# Nanobody mutations against a flavodoxin family protein

The target, a flavodoxin family protein: MVRVLIVYHSKTGNTEKMAKAIAEGVNLSGAEAILKRVEDASIDDLDDIDGLILGSPTYFGTMSAEMKRFIDQSVKKRKKLENKIGAAFSSSNFVNGGNETTIISLIQALLVHGMVVAGDPLETGGHFGVVSIKDPDEKTLERCRKFGKRIGELATRLTSNQ

The starting nanobody, numbered sequentially rather than by an antibody scheme: QVQLQESGGGVVGPGGSLRLACAFSGRDMNDYVMAWFRQTPGEERDFVAAISAGTGYTSYGDFVEGRFTITRDNAKNTVNLQMNFLKPEDTADYYCAALPVTPTGGKTRYWGQGTQVTVSS

Predicted starting complex, target first:
Amino acid sequence: MVRVLIVYHSKTGNTEKMAKAIAEGVNLSGAEAILKRVEDASIDDLDDIDGLILGSPTYFGTMSAEMKRFIDQSVKKRKKLENKIGAAFSSSNFVNGGNETTIISLIQALLVHGMVVAGDPLETGGHFGVVSIKDPDEKTLERCRKFGKRIGELATRLTSNQ
Amino acid sequence: QVQLQESGGGVVGPGGSLRLACAFSGRDMNDYVMAWFRQTPGEERDFVAAISAGTGYTSYGDFVEGRFTITRDNAKNTVNLQMNFLKPEDTADYYCAALPVTPTGGKTRYWGQGTQVTVSS
């Protein structure tokens, strides 16, 4: 069974709404979505997964302190994620508010784990991972579902017929 | 808590049709992606079809090739799988699944007991 872990930080609920829609998309792909608040996640959750999606609101152009702490602790699991699918998403309060820089900071951590990183489906626009400005509207949640579905499909392809 | 019961399996000739049903109880089905999986002995469960919690979006495994249709009726707490143009390779145990869309501290999938579909060659 292909398993995709989604770990996110959310303070006001905006990033959480995105994470729930991404998990729905992963489930629609036939992969298993495992959705965790960063406060409830442990590095042992990185065992036996085929994909990892990290999400954070933007704080000063980068991920939250809570997300960074999880990533720092994850060094003990470095070999568990090699060649598996990684992806990232973020929210911000403003256009040009740091969504892309936050996503890139998350992507950098995924790459240090040796992951294969994937972005948005071409049909939804964007490239680096799904973003929201403030509260995600239904169009943004639909992009989140399509993003999650793509990641679940890619994780399945990577684990098939090796 | 969440409980799933499949029905409608049976024996059919190649090219035939079957309609599987899944009764959902214990929670609000609107909080779940509903899905069907299948399993042959000694193998992992294969994804067959899924339908979204709120929008009715559907997704199918590649082997379905347009032959199956998943539907849900939230008022009746049921999910159905219409299977047409059945082939011998569709012979399997078919499982209904409920897939939460909220953060979990525990279970990420709920399974029914399964219903056998046999397509005689």

Every structure and outcome here is a prediction, with no measured affinity behind it.

## CDR2 and the target's helices

Q: The first trial combines T55N and Y57F in the binder's CDR2. T55 grazes target R145, while Y57 hydrogen bonds to target E142 and rests against it. Is the pair predicted to strengthen or weaken the complex?

A: Neither, so the starting design remains the template, the best design so far. N55 finds no lasting partner, and F57, lacking a hydroxyl, only brushes target L28 and R145. The bond to E142 seems dispensable.

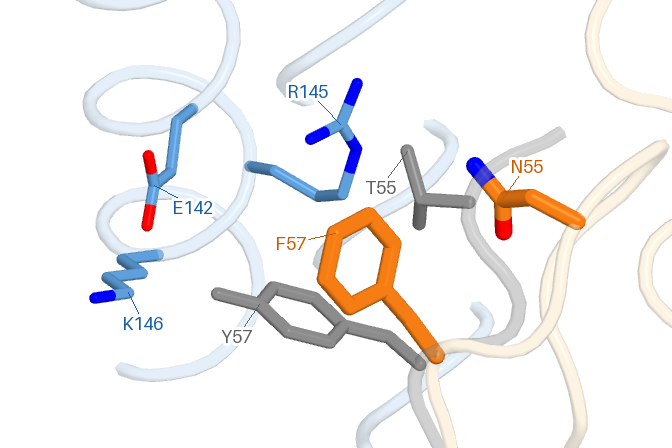
T55N and Y57F near target E142, R145 and K146, with old side chains gray, new ones orange and target residues blue. Here and below, any dashes link polar atoms that lie close in one sampled model; the text counts only contacts that most of the models share.

Q: Next come S59L in CDR2 and L99S in CDR3. S59 hydrogen bonds to the backbone of target L28, and L99 leans on target N27. Where is this variant predicted to land relative to the template?

A: Far below it, and both mutations are dropped. L59 lies against target L28, S29 and K149 but cannot supply the hydroxyl's bond. S99 still meets N27, yet binder P100 loses its backbone bond to that residue, and binder V101 and T108 lose packing. CDR3 may be unsettled, though neither mutation can be blamed alone.

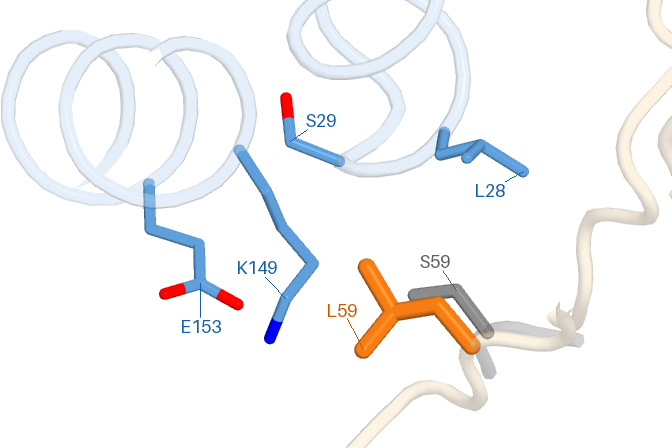
S59L with target L28, S29, K149 and E153.

Q: G54V adds a side chain in CDR2, where the glycine only skims target E24. Would I regret ordering it?

A: Not really; predicted binding is unchanged and the template stays. The valine also just skims E24, probably too peripheral to matter. Binder V33 and S59 pick up contact with target L28, without evident benefit.

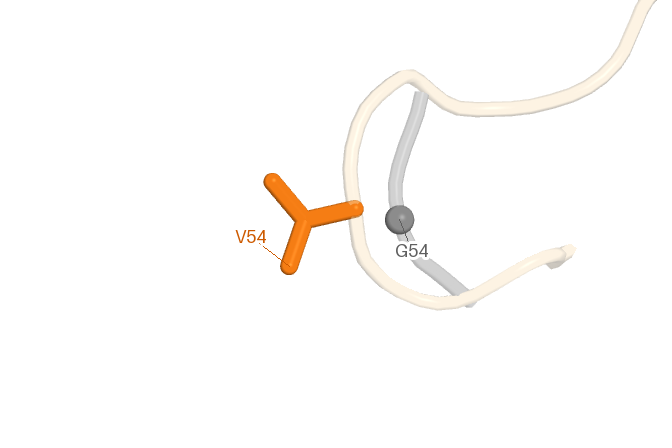
G54V, with no target residue close enough to be drawn.

## CDR3 and the target's strands

Q: Binder T104 forms a backbone-to-backbone hydrogen bond with L35, on a target strand. How would you characterise the predicted effect of T104I?

A: Neutral, so it is not kept. I104 has no persistent target contact, and binder T108 slips off target I34. This strand pairing apparently contributes little.

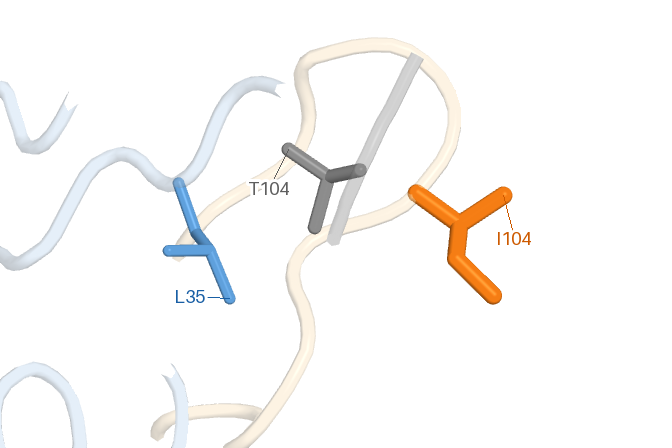
T104I beside target L35.

Q: T108S removes a methyl group from a CDR3 residue that hydrogen bonds to target E32 and packs against E32 and I34. How does it rate for predicted binding?

A: Beneficial, most likely, and it joins the template. Serine keeps both interactions with E32 and gives up I34. Binder L99 gains a backbone bond to target N27, and binder S59 settles against target L28. The smaller side chain may let the loop seat more comfortably.

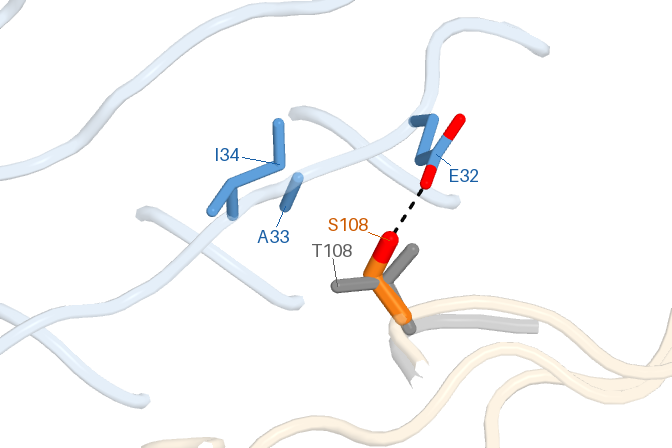
T108S with target E32, A33 and I34.

Q: T102V and R109A both alter CDR3. T102 lightly touches target L35, while R109 lies against target M1 and E32 and makes a salt bridge with the latter. Is the variant predicted to bind more strongly?

A: Yes, it appears to, and both mutations are carried forward. V102 still only brushes L35. A109 bonds to E32 through its backbone, and binder L99 now reaches target M1. An exposed salt bridge often gains little over solvation, and removing the long arginine may allow a closer fit, but the credit belongs to the pair.

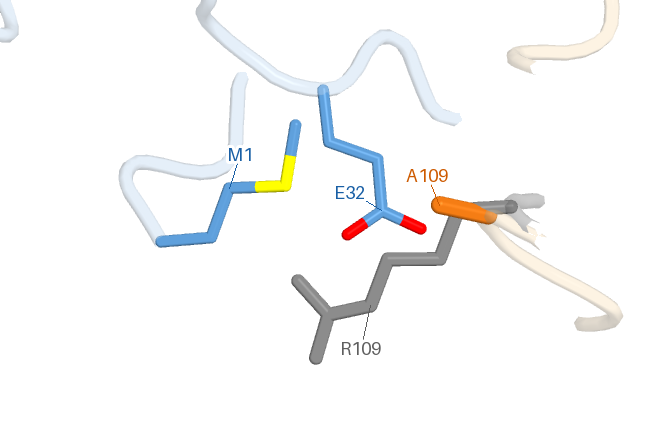
R109A with target M1 and E32.

## CDR1 and CDR2 along the helices

Q: This trial pairs V33A in CDR1 with Y57G in CDR2. V33 sits against target E24 and N27; Y57 bonds to target E142 and covers it and R145. Should this strengthen or weaken the modelled complex?

A: It weakens it greatly, and the template stands. A33 retains only N27, and G57 hardly reaches target L28. Binder S52 leaves target E24, and binder L99 and P100 both lose their backbone bonds to N27; a new contact between binder P103 and target R37 does not compensate. Shrinking both side chains plausibly removes support for the loops.

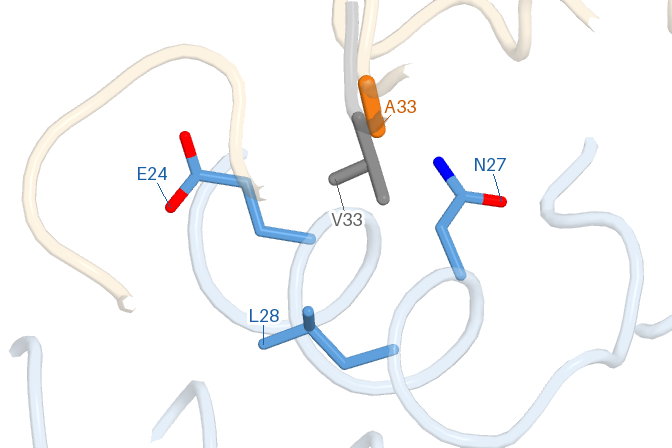
V33A with target E24, N27 and L28.

Q: Y57D replaces the same tyrosine, which lies on target E142 and R145, with a short acid. Where does it land in the predictions?

A: On par with the template, which is retained. The tyrosine's contacts disappear, and D57 puts a negative charge near E142, so the contacts do not explain the tolerance. Since the ring seems expendable, suspicion in the previous trial shifts toward V33A, although glycine's flexibility could also matter.

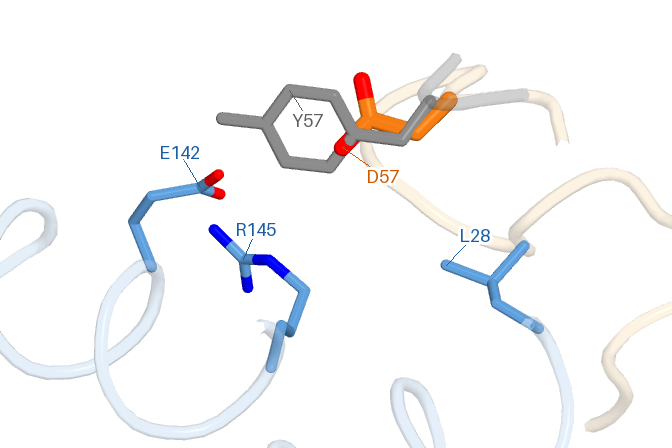
Y57D with target L28, E142 and R145.

Q: Binder T55 makes only glancing contact with target E24, E138 and R145. Would I regret ordering T55S?

A: Not really; binding is expected to stay the same, and threonine remains. S55 grazes E24 and R145, and the backbone of binder A53 gains a bond to E24. Serine preserves the hydroxyl, and the methyl seems to do little in this template.

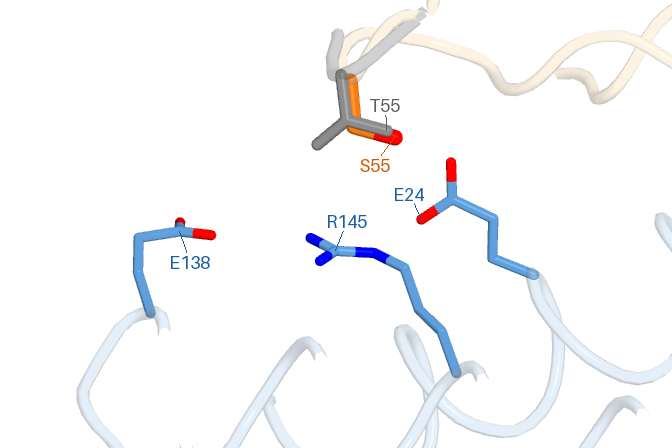
T55S with target E24, E138 and R145.

Q: A53G strips the side chain from a CDR2 residue that just brushes target E24. How would you characterise its effect?

A: Favourable: predicted binding improves, and the template takes it up. G53 itself has no steady contact, but binder T55 now packs against E24 and hydrogen bonds to it, while binder S52 comes away from target L28. Glycine permits backbone angles that alanine resists, so the gain may come from repositioning a neighbour.

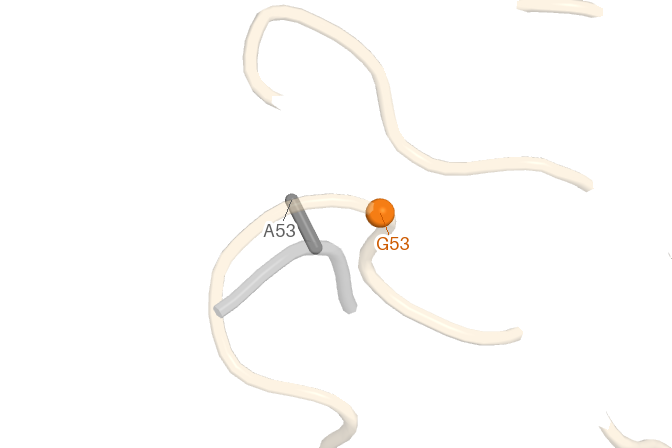
A53G, with no target residue near enough to be shown.

Q: G54V returns in this new template, where G54 has no lasting target contact. How does it rate now?

A: Neutral again for predicted binding, most likely, and it is left out. V54 rests on target E24, binder T55 on target R145, and binder Y57 on target E142. Added contact is no guarantee of a gain, perhaps because these charged side chains offer little greasy surface to bury.

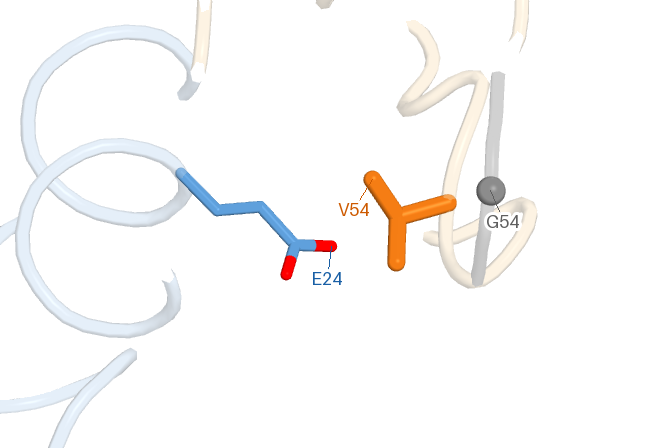
G54V beside target E24.

## CDR3 and CDR2 across the site

Q: P103V replaces a CDR3 proline that packs against target L35. Is the variant predicted to bind more strongly?

A: No, it appears to bind more weakly, so proline stays. V103 keeps L35 and adds target Y8, and binder S52 and Y57 gain packing, but binder T55 loses its hold on target E24. Proline's ring restricts the backbone, and that stiffness may be worth more than an extra hydrophobic contact.

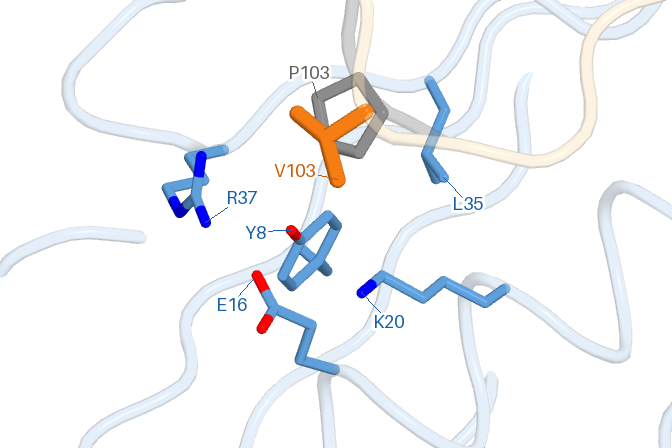
P103V with target Y8, E16, K20, L35 and R37.

Q: V101I comes with S108T, which restores the original threonine. In CDR3, V101 leans on target E24, and S108 now only grazes target E32. Do they strengthen or weaken the predicted complex?

A: They do neither, and the template is unchanged. I101 stays on E24, while T108 recovers the bond to E32 and packing on E32 and I34. Serine's earlier advantage may depend on its surroundings, or the two mutations may offset each other.

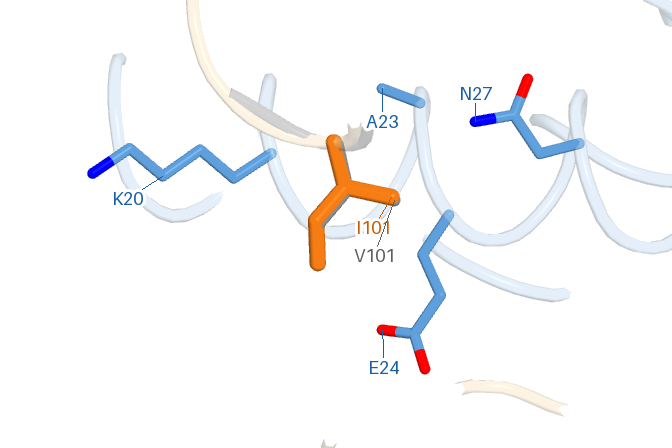
V101I with target K20, A23, E24 and N27.

Q: S59G removes the CDR2 side chain that touches target L28 and bonds to its backbone. Where is the variant predicted to land?

A: Level with the template, which keeps its serine. G59 makes only faint contact with target L28 and K149, so the bond appears optional. Its loss is therefore unlikely to explain the drop with S59L and L99S, leaving crowding at 59 or the loss of L99 as candidates.

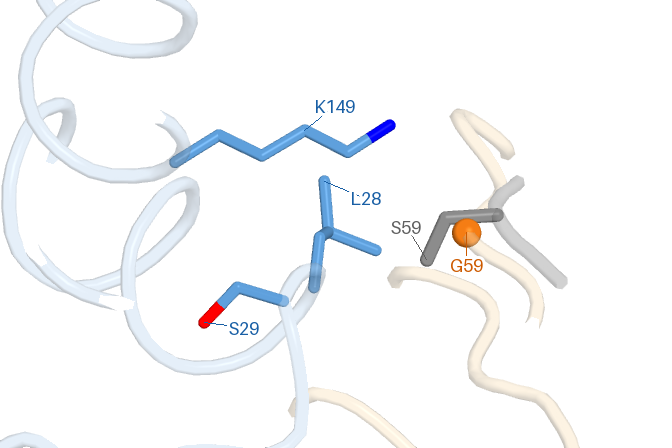
S59G with target L28, S29 and K149.

Q: L99D and V102R put charges into CDR3. L99 packs against target M1 and N27 and bonds to N27 through its backbone; V102 now rests on target K20. Would I regret ordering the pair?

A: Probably; predicted binding gets much worse, and both are discarded. D99 keeps only the packing on N27, and R102 merely brushes target L35. Binder T55 loses target E24, although binder S52 and Y57 gain packing. Partly burying an aspartate could be costly, as could placing arginine near K20, and the trial cannot separate the two.

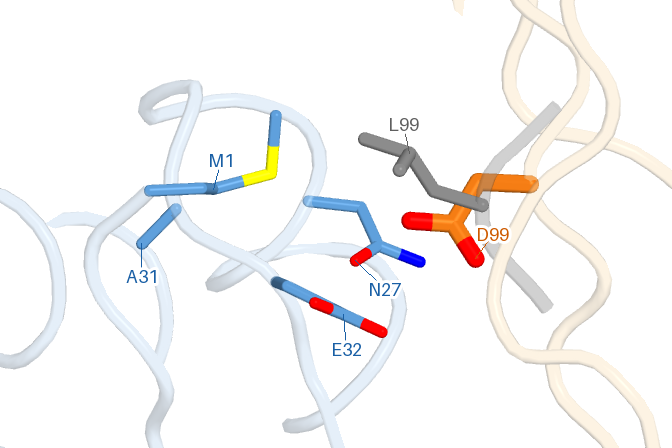
L99D with target M1, N27, A31 and E32.

## What the target asks of a binder

The best design carries A53G, T102V, T108S and R109A, and is predicted to bind far better than the start, with a confidently modelled interface: QVQLQESGGGVVGPGGSLRLACAFSGRDMNDYVMAWFRQTPGEERDFVAAISGGTGYTSYGDFVEGRFTITRDNAKNTVNLQMNFLKPEDTADYYCAALPVVPTGGKSAYWGQGTQVTVSS

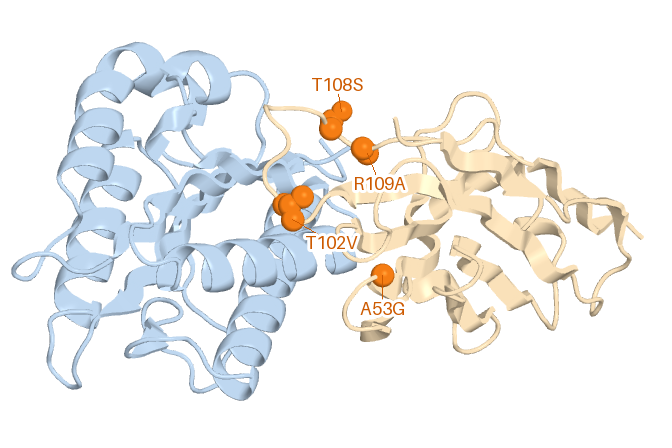
The final complex, with the target pale blue, the binder pale orange and side chains that differ from the start as orange spheres.

The predictions favor a binder that grips the target's helix at E24, N27 and L28. Binder V33 packs against all three, the hydroxyls of S52 and T55 bond to E24, and the backbones of L99 and P100 bond to N27. Framework F37, F47 and W111, never varied here, cover target M1, S29 and G30.

The favored side chains are hydrophobic at binder positions 33 and 99, though the evidence comes only from paired mutations. Loop shape also seems to count, with glycine preferred at 53 and proline at 103. Near target E32, the predictions favor alanine at 109, tested together with valine at 102, and less firmly serine at 108. Binder positions 54, 55, 57 and 104 tolerate some change, as does 59 toward a smaller residue.

The changes to avoid are P103V and the pairs that shrink 33 and 57, put leucine at 59 with serine at 99, or bring charges to 99 and 102. Each of those pairs costs a backbone bond to target N27, which suggests that preserving those bonds matters more than adding contacts at the edges.